# Shaping a minibinder for a metal-dependent transcriptional regulator

The target, a metal-dependent transcriptional regulator from Bacillaceae, or possibly one domain of it: MLTSVMKQYMKHIYLLADPTDQVIPLQVANALGVYPSAVSRMTRKLADYGLIKYEHYRNLRLTKEGKQLGQTLVKHH

The starting design, a 77-residue minibinder: SERDELARKARELKRKAERVARRARRSGDRDLLEVAEEIEEYADGVADNARRMSRREYRNARELVDAYIAELDRILA

Predicted complex (target, then binder):
Amino acid sequence: MLTSVMKQYMKHIYLLADPTDQVIPLQVANALGVYPSAVSRMTRKLADYGLIKYEHYRNLRLTKEGKQLGQTLVKHH
Amino acid sequence: SERDELARKARELKRKAERVARRARRSGDRDLLEVAEEIEEYADGVADNARRMSRREYRNARELVDAYIAELDRILA
């Protein structure tokens, strides 16, 4: 079940993603005004839901499902 | 070299994370312990791979390592 905070993260991740669907954790931290450790803990949960996946060195990539959700959240705020 | 400097900073980060982990164990702070252990694992990966990571991975790791160090320094202060 997706919480309100998880949806907030996915919305920002979707908006920050580059054309290859990659997202930098520090960009997420800066956009949300949280410490990098908070991003790490939340992105672990999001990965467990199949919405993102980790690449080398904590870089993030949107999954197909994560991209679809992010697009929906942006359109229907 | 810039890669050797990143490896040195990553090892510094690991040492700080180990200090935070020890404090967390003494105080029974499980959330802080998890944060410290995640940062230790990240720092090991960066230190071991600084020379062979891609240019993009290097730039991202450089920034995240610095941000983690700042976060842990605040905790250790």

The site spans several kinds of structure. The target's helices supply L26, P36, S37, S40, R41 and R44, its strands Q22, H56, R58 and N59, and its loops D18, I24, Y35 and Y57. The binder meets them mainly with its helices 2 and 3.

All structures and outcomes here come from computer prediction, so real binding may differ. Every change is made in the binder, and each variant is built on and compared with the best design so far, called the working design.

## The contact faces of helices 2 and 3

On helix 3, the binder's E71 rests against the target's Y35 and S37 and hydrogen-bonds to S37, including its backbone. Is the E71L variant better, worse or a tie?

Much worse, in the prediction. The binder no longer has a reliable placement on the target. Leucine offers a similar bulk but cannot accept hydrogen bonds with its side chain, so the loss of the polar link to S37 is the likely cause.

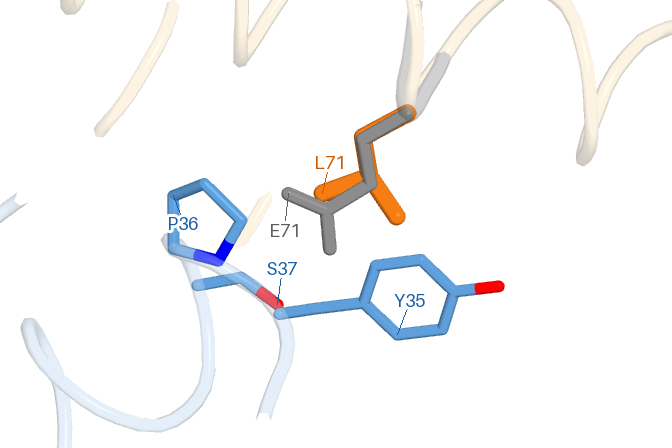
E71L, overlaid on the earlier design's pose near the target's Y35, P36 and S37, with the old side chain gray, the new one orange and target residues blue. The close-ups each come from a single predicted structure, whose polar contacts are dashed; the text follows the consensus of the predictions, so the two can differ.

On helix 2, E38 hydrogen-bonds to the target's S40, forms a salt bridge with R44 and makes a backbone hydrogen bond to R58. Does E38G help or harm binding?

Neither, really, as modelled, and E38 stays. Glycine gives up the S40 and R44 contacts but retains the backbone bond, while the binder's Y68 picks up a hydrogen bond to S40. That replacement may offset the loss.

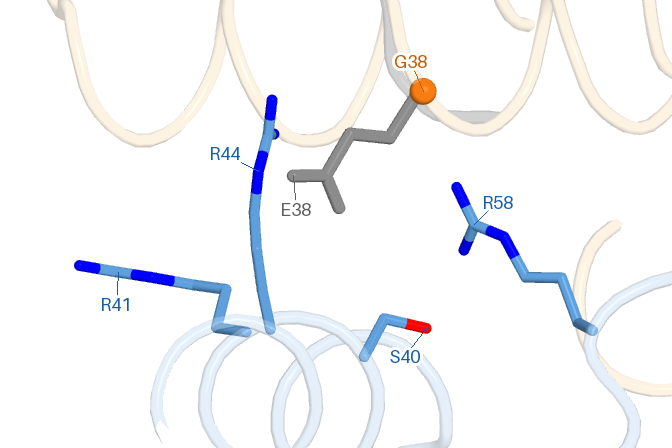
E38G beside the target's S40, R41, R44 and R58.

The binder's Y42, also on helix 2, lies against the target's Y57 and R58. What happens to binding with Y42F?

It is predicted to stay put, so tyrosine remains. Phenylalanine touches both of the same residues, which suggests that the hydroxyl is dispensable. Nearby, the binder's E34 gains a salt bridge with the target's R44, V35 reaches the target's R41, and E38 trades its backbone bond to R58 for a salt bridge.

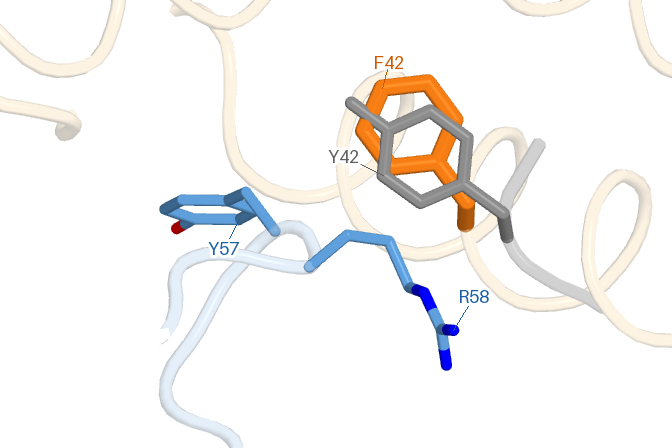
Y42F with the target's Y57 and R58.

On helix 3, the binder's R56 hydrogen-bonds to the target's Q22, and its E57 leans on the target's Y57. Where would you rank R56W+E57R against the working design?

The prediction puts it far below, with no dependable arrangement of the two chains. A rigid ring replaces a flexible polar side chain, and the charge next door is reversed. Either could disturb this patch, and the variant cannot tell us which does.

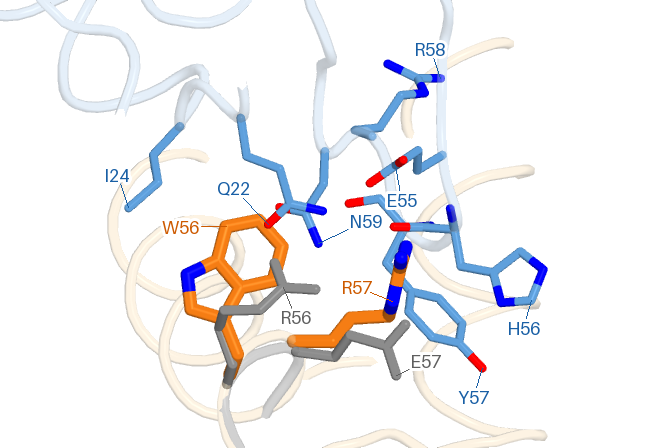
R56W+E57R, overlaid on the earlier design's pose, with target residues including Q22, I24, Y57 and N59.

## Opposite the target's S37, R44 and N59

V35, on the binder's helix 2, touches the target's S37. R74, on helix 3, lies against the target's Y35 and hydrogen-bonds to it. Is V35I+R74H a help or a harm?

A help, by prediction, and this variant becomes the working design. I35 still touches S37, H74 stays against the tyrosine without the hydrogen bond, and the binder's E34 gains a salt bridge with the target's R41. The larger isoleucine may fill its space more snugly, or the histidine ring may suit the tyrosine, but the credit belongs to the pair.

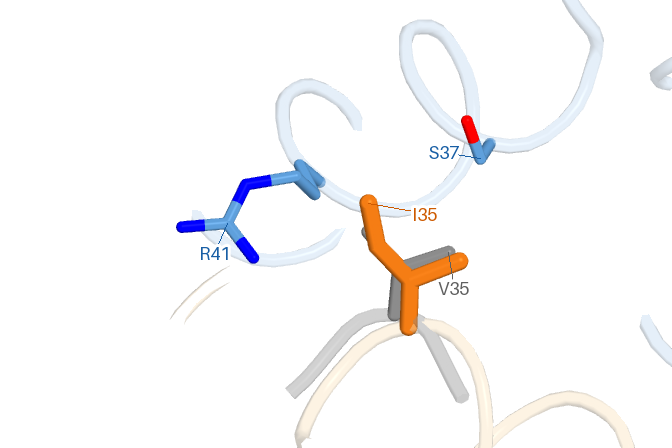
The V35I change next to the target's S37 and R41.

E38 still links to the target's S40, R44 and R58. The binder's R56 now contacts and hydrogen-bonds to Q22 and also forms a salt bridge with the target's D18. Which way does binding go with E38H+R56E?

It is expected to go down, and the variant is dropped. H38 touches S40 and R58 and hydrogen-bonds to R44, but that salt bridge is gone, as is the one between the binder's E34 and the target's R41. E56 puts a negative charge close to the negative D18. Repulsion there is a plausible cause, although histidine may share the blame.

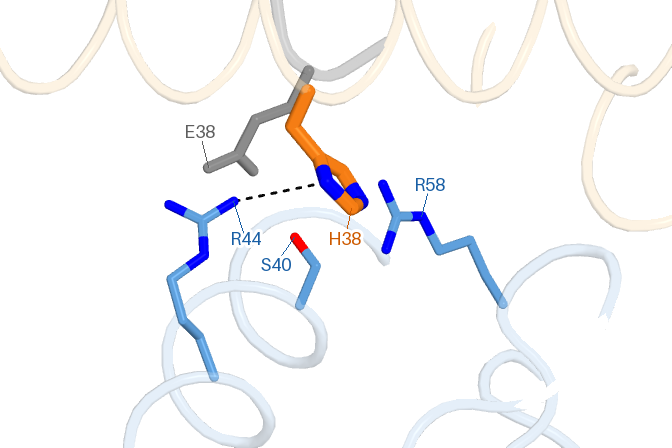
The E38H change among the target's S40, R44 and R58.

N60, on the binder's helix 3, sits against the target's I24 and hydrogen-bonds to N59. Does N60D come out ahead, behind or level?

Level, in the computed comparison, so N60 stays. Aspartate has nearly the same shape and keeps both interactions. The added charge apparently makes little difference here.

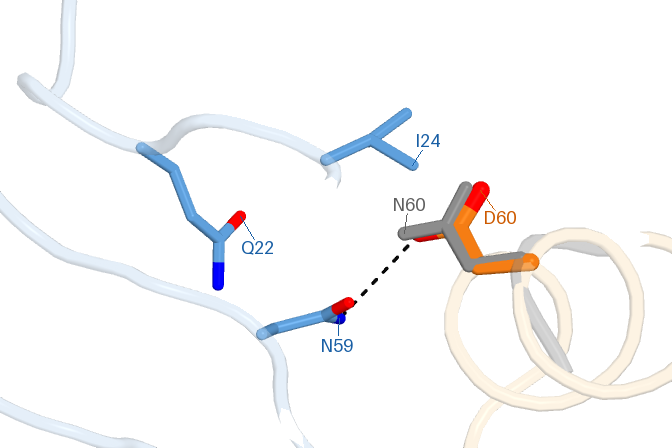
N60D near the target's Q22, I24 and N59.

## Along the target's Y57 and R58

Back on helix 2, the binder's Y42 still covers the target's Y57 and R58. Does Y42P strengthen or weaken binding?

It is predicted to weaken it greatly, and no convincing complex emerges. Proline removes the aromatic ring and lacks the backbone hydrogen that a helix needs for its bonding pattern. It probably distorts a helix that carries much of the interface.

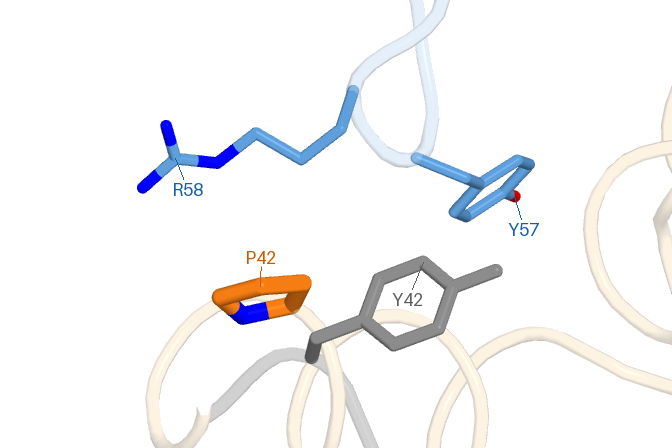
Y42P beside the target's Y57 and R58.

One turn further along, the binder's G45 only grazes the target's Y57. What does G45I do to binding?

Predicted binding rises sharply, and I45 enters the working design. Isoleucine presses against both Y57 and R58, and the binder's E41 now rests on R58 too, while Y42 loses touch with Y57. The new side chain probably fills space that glycine leaves empty, burying nonpolar surface against the tyrosine ring. Replacing a flexible glycine may also steady the helix.

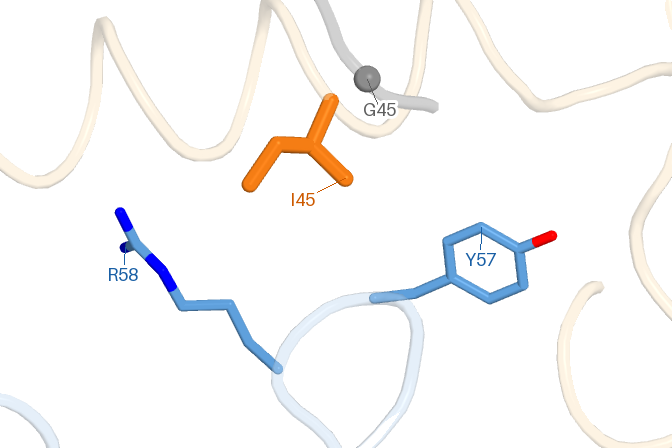
G45I with the target's Y57 and R58.

## Around the target's R58, P36 and Y35

The binder's E41 lies along the target's R58 and forms a salt bridge with it, while E71 retains its contacts with the target's Y35 and S37. Is E41N+E71L a gain, a loss or a draw?

A large predicted loss, leaving the binder's position uncertain. Asparagine has no charge with which to pair with R58. But E71L alone causes a similar collapse in the starting design, so we learn little about E41N itself.

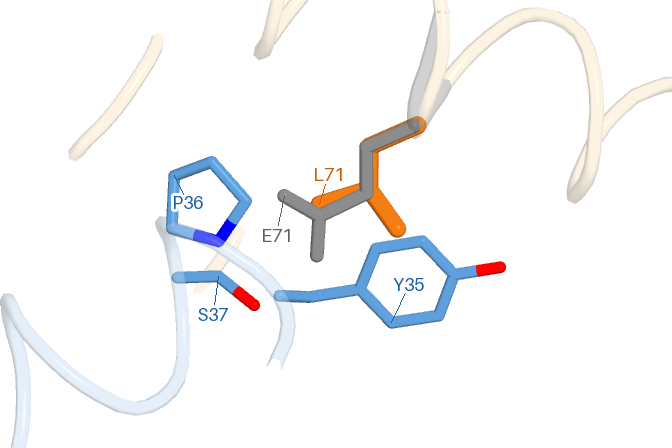
The E71L change, overlaid on the earlier design's pose, with the target's Y35, P36 and S37.

L64, on the binder's helix 3, nestles against the target's P36. Is L64M good or bad for binding?

Neither, according to the prediction, and leucine is kept. Methionine contacts the target's P25 and L26 instead. The binder's H74 gains a hydrogen bond to the target's Y35, while N60 loses contact with I24. One nonpolar contact seems to be exchanged for another of similar worth.

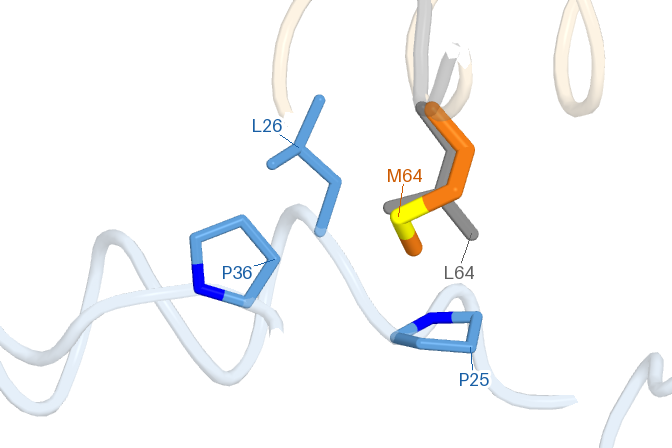
L64M among the target's P25, L26 and P36.

Consider again the binder's E71, set against the target's Y35 and hydrogen-bonded to S37. How does binding respond to E71M?

It is expected to fall steeply, and the model cannot place the binder with confidence. Methionine is unbranched and flexible like glutamate, yet it fares as poorly as leucine. That points to the missing carboxylate more than to an awkward shape.

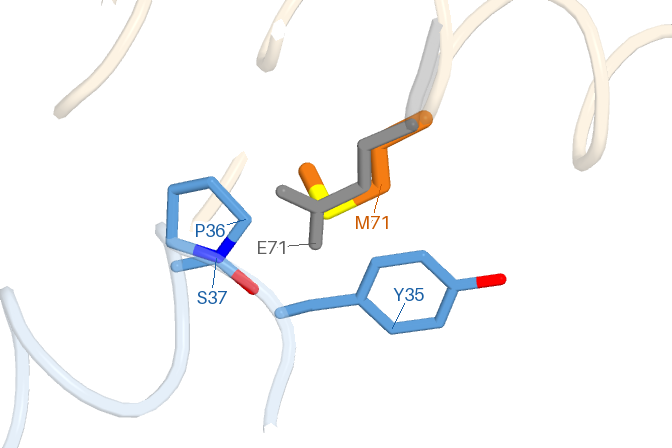
E71M, overlaid on the earlier design's pose, beside the target's Y35, P36 and S37.

The binder's Y42 now rests on the target's R58, and its E57 on the target's Y57. Better, worse or a tie for Y42A+E57K?

Far worse, as modelled, with no trustworthy binding arrangement. Alanine strips away the ring, and lysine reverses a charge. Both variants with a positive residue at binder position 57 do badly, which might reflect the arginine-rich site. Each carries a second change, though, so this remains a suspicion.

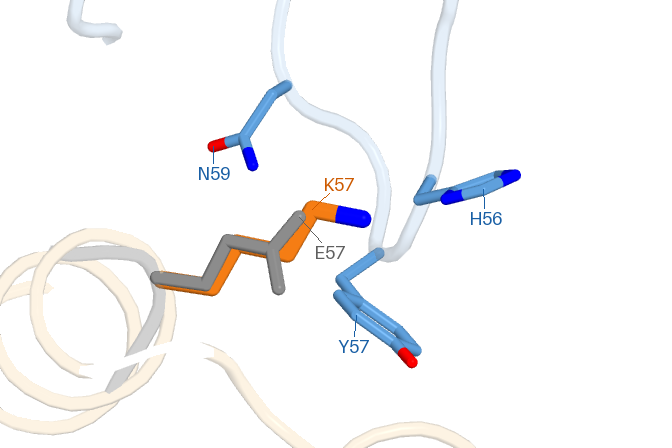
The E57K change, overlaid on the earlier design's pose, near the target's H56, Y57 and N59.

Besides bonding to the target's S37, the binder's E71 touches the aromatic Y35. Does E71F help or harm?

It harms predicted binding severely, again leaving no clear placement. A phenyl ring could in principle stack on tyrosine, but it cannot replace the hydrogen bonds to S37. With branched, flexible and aromatic replacements all faring alike, the likeliest reading is that this position needs a hydrogen-bond acceptor.

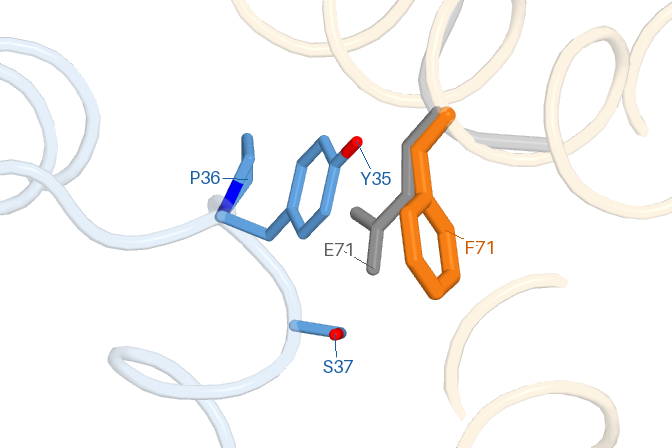
E71F, overlaid on the earlier design's pose, with the target's Y35, P36 and S37.

## Helix 3 and its neighboring helices

Y68, on the binder's helix 3, lies against the target's P36 and S37. What becomes of binding with Y68W?

The prediction has it going down, so tyrosine stays. Tryptophan keeps the P36 contact and hydrogen-bonds to S37, but the binder's E41 no longer rests on R58. The larger ring may shift the binder enough to loosen helix 2, in which case the new hydrogen bond is a poor trade.

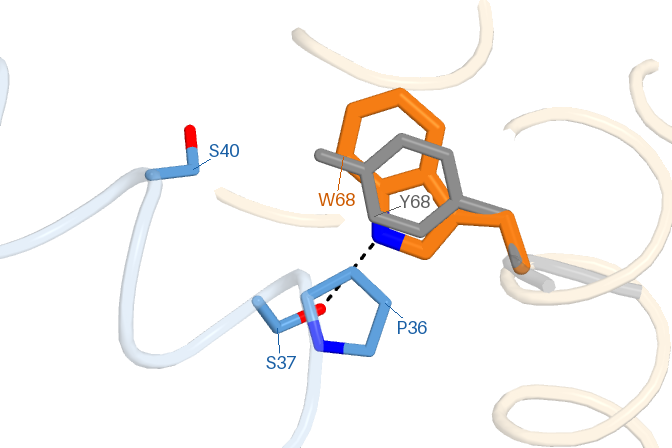
Y68W near the target's P36, S37 and S40.

E63, also on the binder's helix 3, only brushes the target's L26. Does E63D rank above, below or alongside the working design?

Above it, in the prediction, and D63 is carried forward. Aspartate is shorter, has the same charge and likewise scarcely reaches L26. The contacts do not explain the gain.

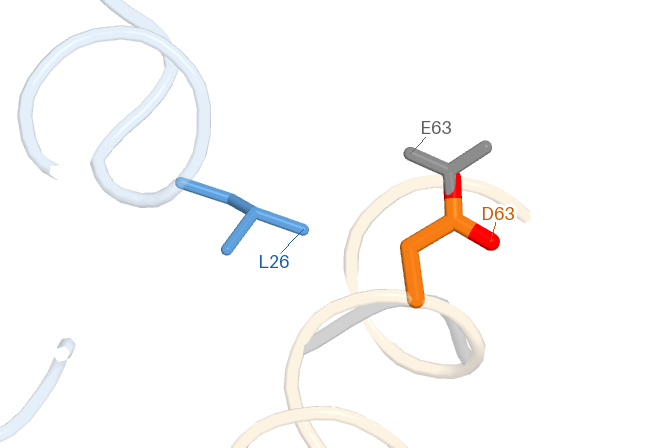
E63D beside the target's L26.

With D63 in place, the binder's Y68 still sits on the target's P36 and S37. Does Y68W help or harm in this setting?

It harms, and this time the predicted drop is large. W68 again touches P36 and hydrogen-bonds to S37. Now the binder's E34 loses its salt bridge with the target's R41, and E38 its backbone bond to R58. In both settings the lost contacts are on helix 2, which supports the idea that the extra bulk changes how the binder sits.

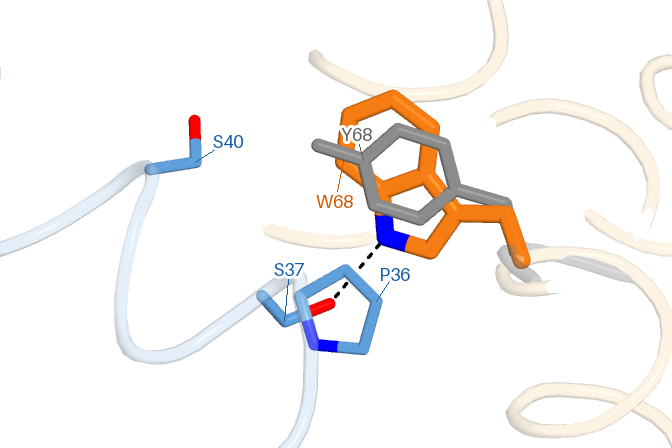
Y68W with the target's P36, S37 and S40.

R3, at the beginning of the binder's helix 1, makes no consistent contact with the target. What happens to binding with R3P?

It is expected to hold about steady, and R3 is retained. Proline makes no lasting contact either. Unlike position 42, this one is away from the interface and near the start of a helix, where proline is generally easier to accommodate.

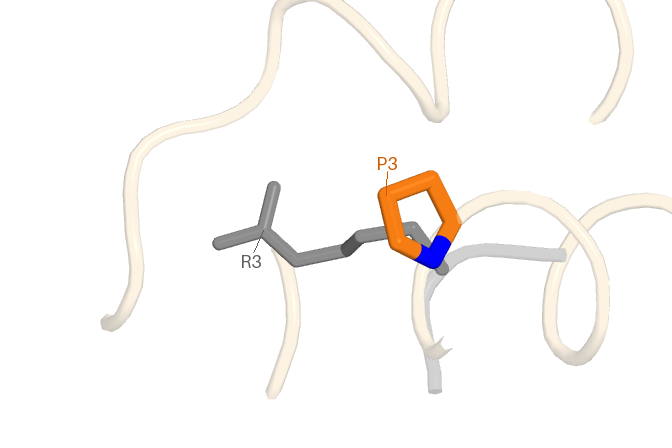
R3P, with no target residue close enough to be drawn.

The binder's E38 bonds to the target's S40, R44 and R58, and its Y68 lies against P36 and S37. Is E38H+Y68W better, worse or a tie?

Much worse, by prediction, with no reliable placement on the target. Y68W alone is already very costly in this design. Histidine may add to the trouble by giving up the salt bridge with R44, but its share cannot be separated out.

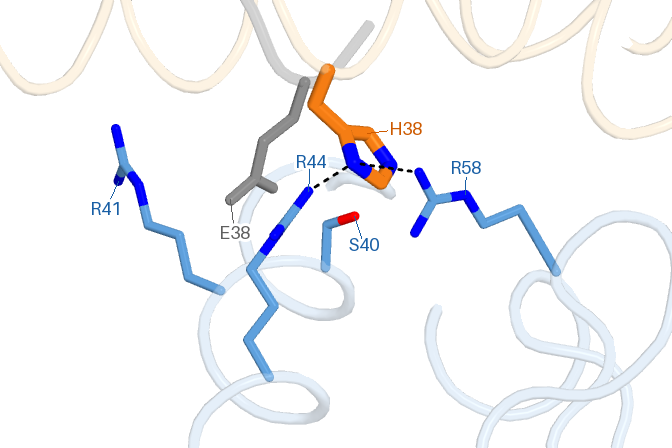
The E38H change near the target's S40, R41, R44 and R58.

## The final complex

The best design overall carries V35I+G45I+E63D+R74H. It is predicted to bind far better than the starting design, and its interface is modelled with confidence.

Its sequence: SERDELARKARELKRKAERVARRARRSGDRDLLEIAEEIEEYADIVADNARRMSRREYRNARDLVDAYIAELDHILA

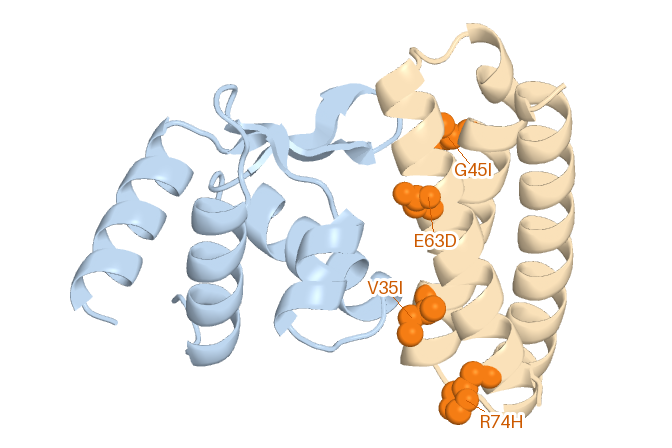
The whole final complex, with the target pale blue, the binder pale orange and the side chains that differ from the start as orange spheres.

## What this target wants

The predictions favor a glutamate at binder position 71, hydrogen-bonded to the target's S37 and resting on Y35. They also favor nonpolar bulk against the target's Y57, where I45 brings the largest single-change gain, joined by the binder's N49, M53 and E57. An aromatic ring suits position 42 beside the target's R58, and either tyrosine or phenylalanine serves.

In the modelled complex, the acidic face of helix 2 complements the target's arginines. The binder's D31 and E34 pair with R41, its E38 with R44 and its E41 with R58, although the E38 side chain can be removed at little predicted cost. On helix 3, the positive R56 meets the target's D18 and Q22, position 60 accepts asparagine or aspartate, and position 64 accepts leucine or methionine. Tyrosine is favored over tryptophan at 68, against the target's P36 and S37. I35 and H74 are favored as a pair, and D63 for reasons that remain unclear.

The predictions argue against nonpolar residues at binder position 71, tryptophan at 68 and proline at 42. More tentatively, since the evidence comes from paired changes, they discourage histidine at 38, glutamate or tryptophan at 56, and a positive charge at 57.